The target was the DUF4142 domain-containing protein from Asticcacaulis.

Target sequence: MFMSPHNLTALLSNALPFPAAHKFNRSLTGAQFAARASMLNGCAIKLHRLAIERSSRAEVRDYARQMAEAHIWTAEALLTSVQSTHLHVELYQQPDDRHHRRLEALNLVALPDFDYDYIDAQNRLYMELIVLSEQYIETGADKALAFFATNTLSYLSHHLQQFAPLAGADCQ

Starting nanobody, numbered sequentially rather than by an antibody scheme: QVQLVESGGGLVRTGGSLRLSCAASGSISNIAGFKWYRQAPGLQREWIATIPRYGPIFYASSVEGRFTGSRENEETVYLYLNNLEPEDTAVYYCEVRDSETGETYWGQGTQVTVSS

In silico complex, binder last:
């Protein structure tokens, strides 16, 4: 049973009441954006790989496989974008403590509940990436990283709308 | 044998448009994505677009908003070049990576020349 059939809609609605423009005083350097984006993208890879191993539904495993592949390419594109700048930043993909605990908690979820806890975890992680990308687009100085953030924002926003039925498909 | 063939280059005037294509053929087992590069005379090869099988398409800042990538099928991608400028003059290459072997393959390139 999913926590809420409106999880995706609620997340999108909550994001809309907090326009990115009201966060313009909280600027990010290119290095801060790139480091955070790399960490969150790495969390996404680990999250999807966990679903490949744990989900009992072929549809969910296939979805997770596609998403893991997409995030591997995103990691490479981020590196390429940083390399096109004068920034000196190391891109670490290891989760911070909070995200590590979330991944470990998901790993312990019993199989009947795993799939929609996985989708809930993904949606929360993607909202973090969306907010981060909006913040950098609004305040960031590095053009290559701003375009990376724009493409990430556009893809994830569309993705969350397009795959909302998958999150609700598990009704009995 | 893996073969990568770029096509669609040519001579256009400033403000013109072209569609490049890259087609992979032969015994490549699993194409995970395509990249487009270009190289002007005397310059280093420049990455311009990444077109993964899944996920967002990424563009270099030099072409963002003017170039659009698309994937026709598993073996063919396009790059639409719009609002071309003389500095876009280059040989355009595609690269494909076999996701199972990790090997990368390059095409012969296609010349794009933009006249003032």
């Amino acid at each position: 049973m999913f926590m809420s059939p409106h999880n995706l809609t609620a997340l999108l609605s909550n994001a809309l009441p907090f326009p990115a423009a009201h966060k313009f005083n909280r600027s990010l350097t290119g290095a801060q954006f790139a480091a955070r984006a790399s960490m969150l993208n790495g969390c996404a890879i680990k999250l999807h790989r966990l679903a490949i191993e744990r989900s009992s539904r072929a549809e969910v495993r296939d979805y997770a496989r596609q998403m893991a592949e997409a995030h591997i390419w995103t990691a490479e594109a981020l590196l390429t974008s940083v390399q096109s700048t004068h920034l000196h930043v190391e891109l670490y993909q290891q989760p911070d403590d909070r995200h590590h605990r979330r991944l470990e908690a998901l790993n312990l979820v019993a199989l009947p509940d795993f799939d929609y806890d996985y989708i809930d975890a993904q949606n929360r992680l993607y909202m973090e990436l969306i907010v981060l990308s909006e913040q950098y687009i609004e305040t960031g100085a590095d053009k290559a990283l701003a375009f990376f953030a724009t493409n990430t924002l556009s893809y994830l926003s569309h993705h969350l709308q397009q795959f909302a039925p998958l999150a609700g498909a598990d009704c009995q | 044998q893996v073969q990568l063939v770029e096509s669609g280059g040519g001579l256009v005037r400033t403000g013109g448009s072209l569609r490049l294509s890259c087609a992979a053929s032969g015994s490549i087992s699993n194409i995970a994505g395509f990249k487009w590069y270009r190289q002007a005379p005397g310059l280093q090869r420049e990455w311009i677009a990444t077109i993964p099988r899944y996920g967002p398409i990424f563009y270099a800042s030099s072409v963002e908003g003017r170039f659009t990538g698309s994937r026709e099928n598993e073996e063919t991608v396009y790059l639409y070049l719009n609002n071309l400028e003389p500095e876009d003059t280059a040989v355009y290459y595609c690269e494909v990576r076999d996701s199972e072997t990790g090997e990368t393959y390059w095409g012969q390139g296609t010349q794009v020349t933009v006249s003032s």

Every structure and outcome below reflects a computed prediction of the interface, and none was measured in a lab.

## Round 1: Position 58

Changing F to P at position 58 of the starting nanobody seemed highly unfavorable to predicted binding. In the binder's CDR2 loop, F58 had rested against target residues T74, A77, F148 and N151, bridging two helical stretches. With proline there, the nanobody could not be placed reliably on the target.

Proline lacks the broad aromatic face of phenylalanine and also restricts the backbone, so either effect could have contributed. The starting sequence remained the working design.

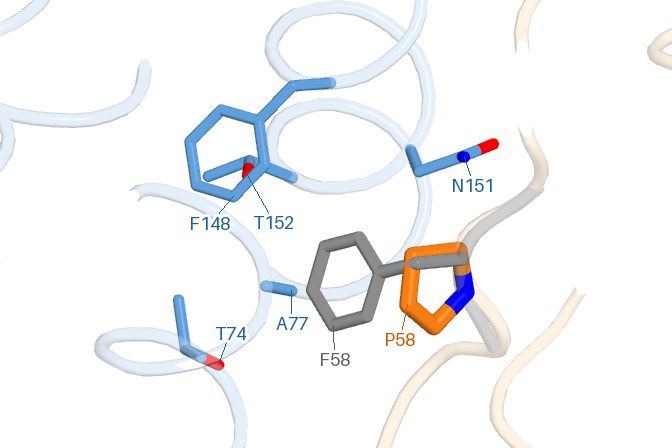
F to P at position 58, overlaid on the earlier pose, with the old side chain in gray, the new one in orange and target residues T74, A77, F148, N151 and T152 in blue. These views use one predicted model apiece and draw its polar contacts as dashes; the text goes by what most predictions agree on, which may be fewer bonds.

## Round 2: Position 54

With Y to F at position 54, predicted binding went down sharply. The binder's Y54, also in CDR2, had leaned on Q66 and E69 of the target, whereas the variant had no dependable binding orientation.

This substitution removed only a hydroxyl group. That polar tip may have suited the neighboring glutamine and glutamate, although no specific hydrogen bond was identified to explain so large a loss. The tyrosine stayed.

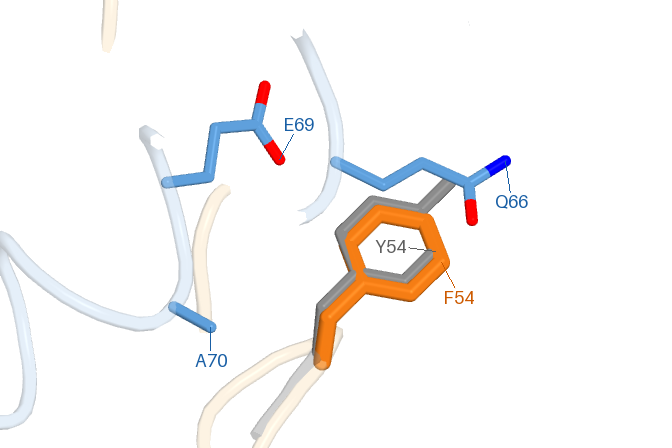
Y to F at position 54, beside target residues Q66, E69 and A70.

## Round 3: Position 57

The variant with I to N at position 57 was built from the working design and was predicted to be the stronger binder. In CDR2, I57 had formed a backbone hydrogen bond to the target's N151, but the new asparagine only grazed that residue. Elsewhere, the binder's R97 gained packing against target W73.

Isoleucine had contributed through its backbone, so a polar side chain may have been a better fit where a hydrophobic one had little to do. The new R97 contact may also have helped, since the local contacts alone did not explain the gain. N57 entered the working design.

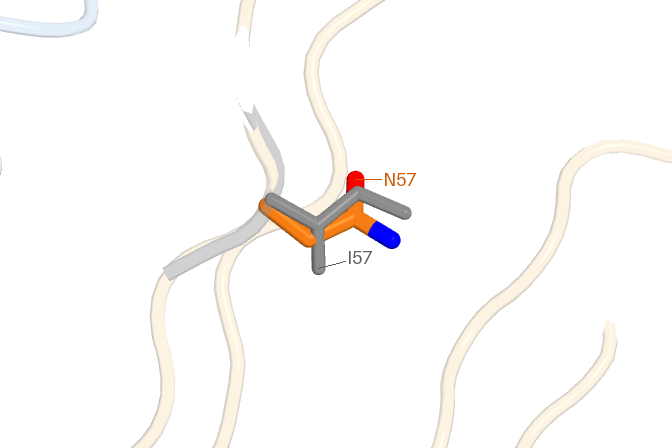
I to N at position 57, with no target residue close enough to be drawn.

## Round 4: Position 33

In the variant with G to M at position 33, the modelled interaction was greatly weakened. G33, in the binder's CDR1, had made only glancing contact with target W73, and the methionine version yielded no trustworthy complex.

A light contact does not necessarily mean there is room to fill. Glycine has just a hydrogen for a side chain, and its small size or backbone freedom probably let the loop lie close to the tryptophan. The substitution was dropped.

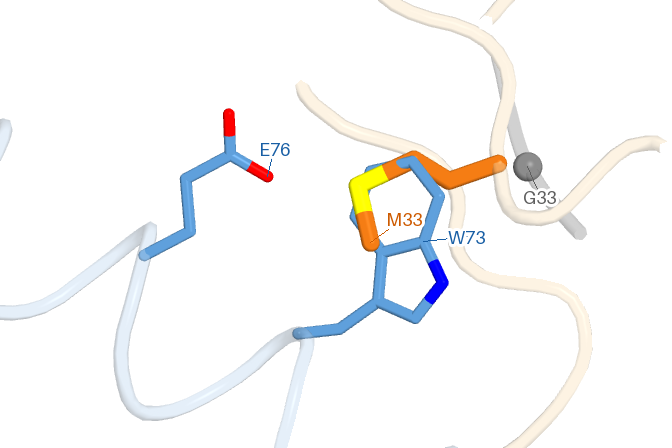
G to M at position 33, overlaid on the earlier pose near target residues W73 and E76.

## Round 5: Position 54

Substituting Y to Q at position 54 severely weakened predicted affinity. In the working design, the binder's Y54 lay against target Q66, E69 and A70. Glutamine left the arrangement of the two proteins uncertain.

Phenylalanine had offered the ring without the polar group, and glutamine offered polarity without the ring. The two results suggested that this patch of helix favored both features together, and Y54 was retained.

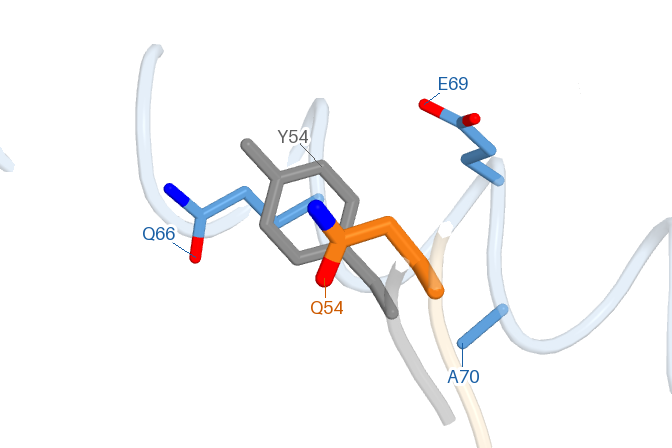
Y to Q at position 54, with target residues Q66, E69 and A70.

## Round 6: Position 32

Placed in the working design, A to S at position 32 appeared favorable to predicted binding. The CDR1 alanine had packed against target W73 and made a backbone hydrogen bond to it. Serine kept both interactions, added another hydrogen bond to W73 and came into contact with target E69.

Serine is essentially alanine with a hydroxyl, so it plausibly supplied a polar group near these residues without crowding them. S32 was carried forward alongside N57.

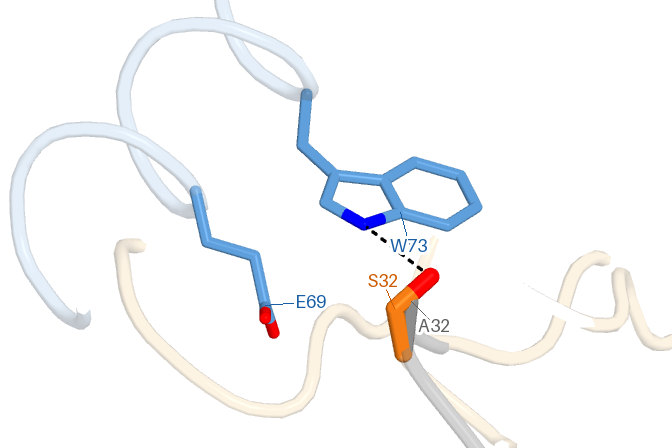
A to S at position 32, next to target residues E69 and W73.

## Round 7: Position 55

After G to V at position 55, computed binding fell steeply. This CDR2 glycine had just brushed A70 and Y155 of the target, and no convincing placement emerged for the valine variant.

G55 sat between the binder's Y54 and P56, which each touched a different helical stretch. A branched side chain could have crowded the target or disturbed the loop shape that positioned those neighbors. The working design kept its glycine.

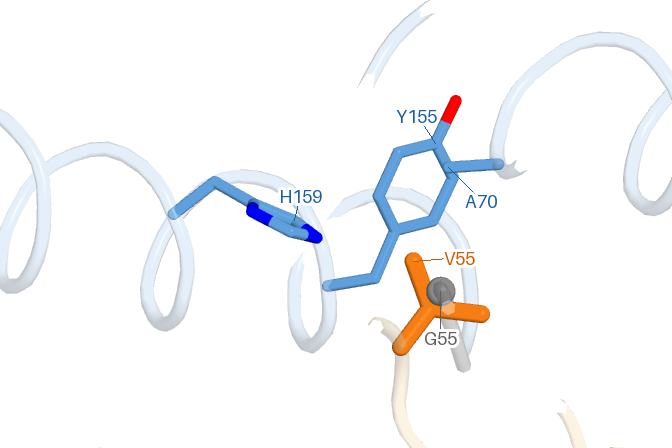
G to V at position 55, near target residues A70, Y155 and H159.

## Round 8: Position 104

The variant carrying T to S at position 104 was predicted to bind about as well as the working design. Neither residue at this CDR3 position had a lasting contact with the target. Removing a methyl group while keeping the hydroxyl apparently changed little that the interface depended on, and the substitution was not adopted.

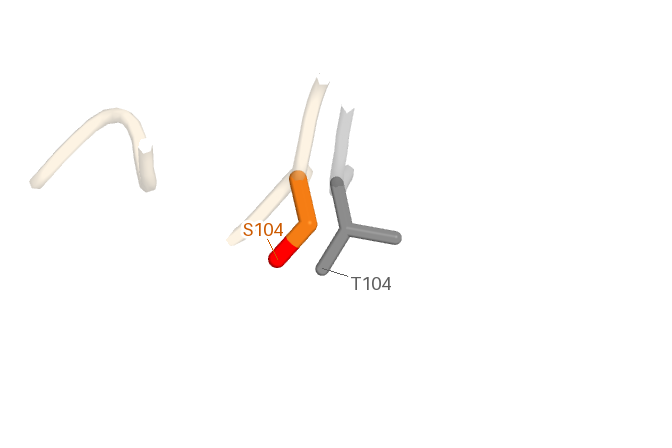
T to S at position 104, with no target residue near enough to show.

## Round 9: Position 54

With Y to M at position 54, the predicted interaction was much weaker. Tyrosine's packing against target Q66, E69 and A70 gave way to a complex too uncertain to interpret.

Methionine is sizeable and hydrophobic, but it is flexible and has neither a flat ring nor a hydroxyl. Like the earlier replacements here, it pointed to a preference for tyrosine's particular combination of shape and polarity. Y54 again stayed in place.

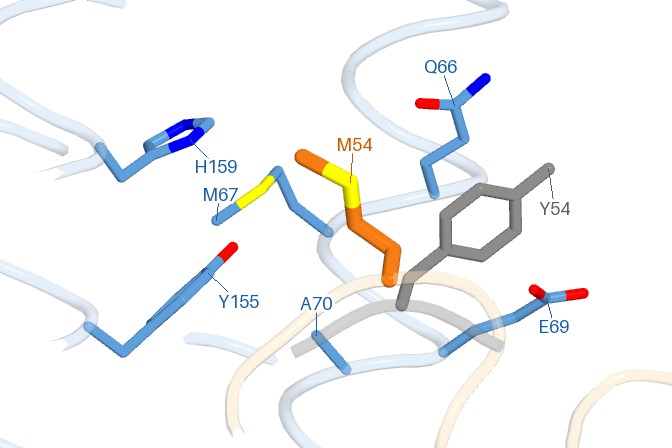
Y to M at position 54, among target residues including Q66, E69, A70 and Y155.

## Round 10: Position 33

Changing G to F at position 33 greatly reduced the expected affinity. Where the binder's glycine had lightly touched target W73, phenylalanine left the nanobody without a well-defined docking position.

Aromatic rings can stack well against tryptophan, but only with enough room and a suitable angle. Taken with the methionine result, this suggested that the position could not accommodate bulk. G33 was kept.

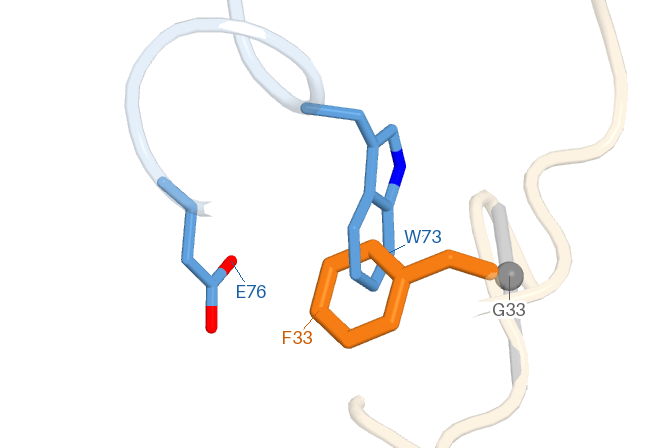
G to F at position 33, overlaid on the earlier pose beside target residues W73 and E76.

## Round 11: Position 50

T to V at position 50 seemed unfavorable to modelled binding. Both residues at this CDR2 position packed against target W73, and in the variant the binder's N57 even gained a backbone hydrogen bond to target N151.

The contacts therefore did not account for the decline. Valine has nearly the shape of threonine, with a methyl in place of the hydroxyl, so the polar group may have mattered to its surroundings. The working design held on to T50.

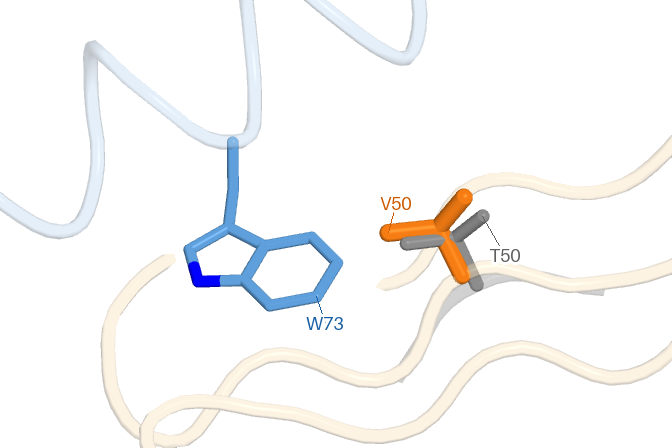
T to V at position 50, alongside target residue W73.

## Round 12: Position 97

With R to Q at position 97, predicted binding stayed roughly where it was. The CDR3 arginine had lain against target W73 and formed a salt bridge with target E76. Glutamine lost the salt bridge and only skimmed the tryptophan.

Those contacts apparently counted for less than their appearance suggested, perhaps because the binder's K35 also paired with E76. With no clear gain from the substitution, R97 remained.

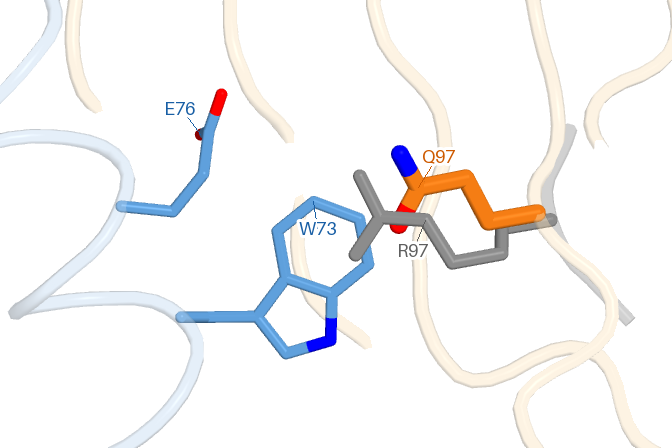
R to Q at position 97, with target residues W73 and E76.

## Round 13: Position 32

Built from the working design, the variant with S to R at position 32 was predicted to be a far weaker binder. Serine had nestled against target E69 and W73, hydrogen bonding to the latter. The arginine variant had no reliable bound arrangement.

A positive charge might have complemented E69, but arginine is much longer than alanine or serine. Its size likely interfered with the close approach of CDR1 to W73, and S32 was retained.

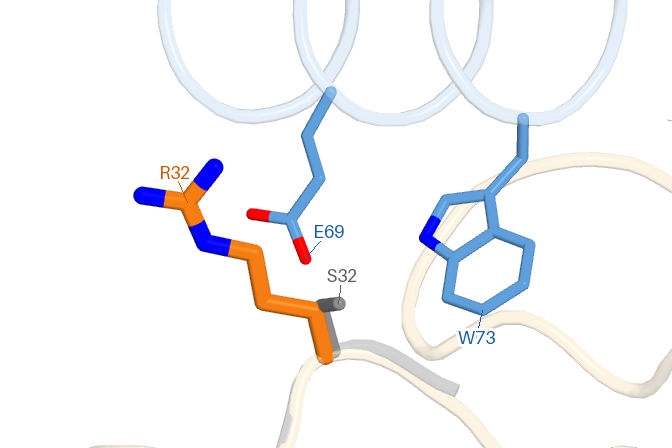
S to R at position 32, near target residues E69 and W73.

## Round 14: Position 99

In the variant with S to G at position 99, the computed interaction was strengthened. This CDR3 position had no persistent contact with the target before or after. Elsewhere, the binder's S32 lost its additional hydrogen bond to target W73 while keeping the backbone one.

The contacts did not explain the improvement, though glycine's flexibility may have let CDR3 settle more comfortably. The result also suggested that the extra S32 bond was dispensable. G99 joined S32 and N57 in the working design.

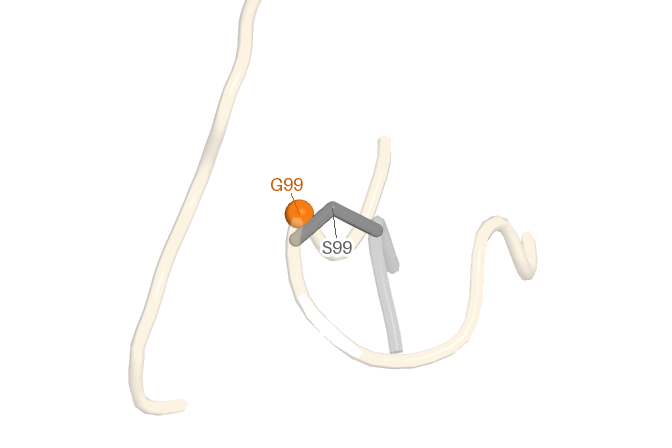
S to G at position 99, with no target residue within drawing distance.

## Round 15: Position 58

F to T at position 58 sharply lowered predicted affinity. The binder's phenylalanine had spanned target T74, A77, F148 and N151, while threonine reached only A77.

The shorter side chain thus no longer linked the two helical stretches. Since proline had also fared badly, the simplest reading was that this site needed the reach and nonpolar surface of a large ring. F58 stayed.

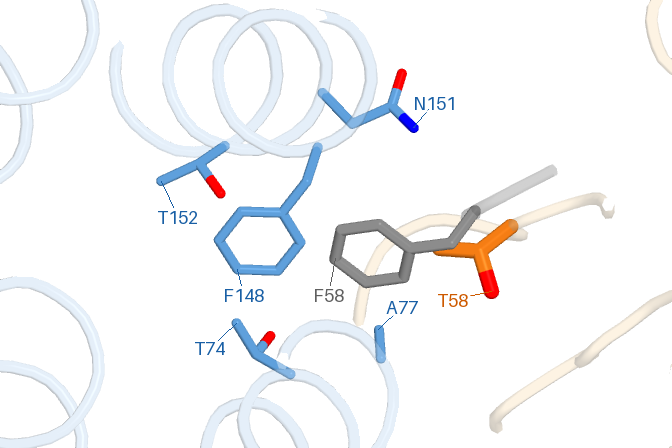
F to T at position 58, with target residues T74, A77, F148, N151 and T152.

## Round 16: Position 32

In the working design, S to F at position 32 appeared highly unfavorable to predicted binding. Phenylalanine preserved serine's packing against target E69 and W73, along with the backbone hydrogen bond to W73, and it also reached target I72. The binder's N57 gained a backbone hydrogen bond to target N151 as well.

These added contacts gave no explanation for the loss. Together with the arginine result, the outcome suggested that a large residue here strained the fit, even when it touched more of the target. The substitution was set aside.

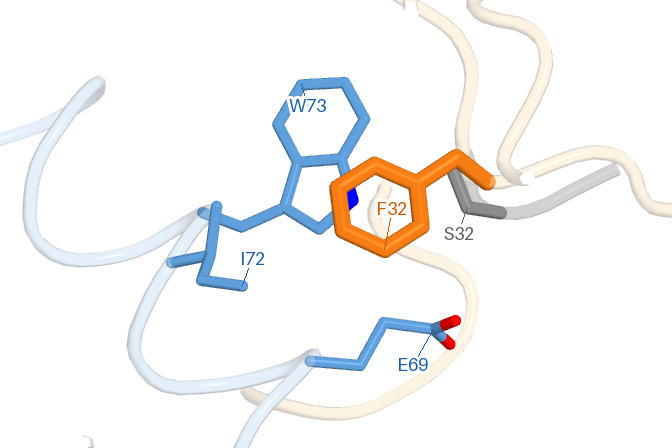
S to F at position 32, beside target residues E69, I72 and W73.

## The final design

The best design came from round 14 and combined A to S at position 32, I to N at position 57 and S to G at position 99. It was predicted to bind far better than the starting nanobody, and its interface was modelled with confidence.

Final sequence: QVQLVESGGGLVRTGGSLRLSCAASGSISNISGFKWYRQAPGLQREWIATIPRYGPNFYASSVEGRFTGSRENEETVYLYLNNLEPEDTAVYYCEVRDGETGETYWGQGTQVTVSS

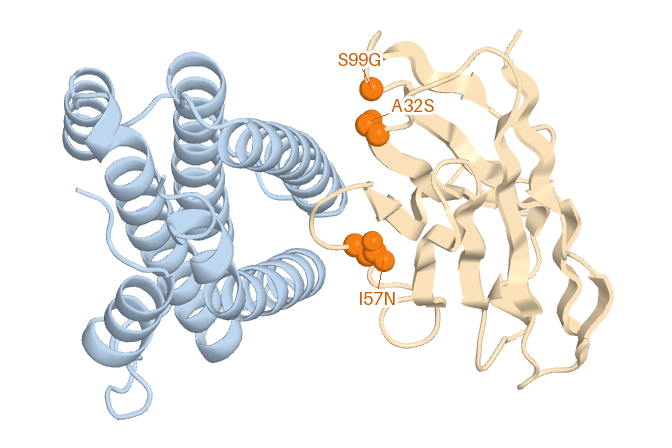
The whole final complex, with the target in pale blue, the binder in pale orange and the side chains that differ from the start as orange spheres.

## What this target wants from a binder

The predictions favored a close fit around the target's W73, provided by binder residues S32, K35, T50, P52 and R97. Small residues suited CDR1, with serine at position 32 and glycine at 33, while threonine was preferred to valine at 50. In CDR2, the favored anchors were tyrosine at 54, against target Q66, E69 and A70, and phenylalanine at 58, across target T74, A77, F148 and N151. A polar asparagine at 57 and a flexible glycine at 99 helped despite little or no direct contact.

The binder's K35 and R53 formed salt bridges with target E76 and E69, respectively. Binder W47 met target T80, P56 met Y155, S61 met K143 and F147, and E64 also met F147. None of these binder positions was varied, so their importance remained untested, whereas the salt bridge from R97 seemed expendable.

Above all, the predictions argued against adding bulk at binder positions 32, 33 and 55, giving up the ring at 58, or removing either the ring or the hydroxyl at 54.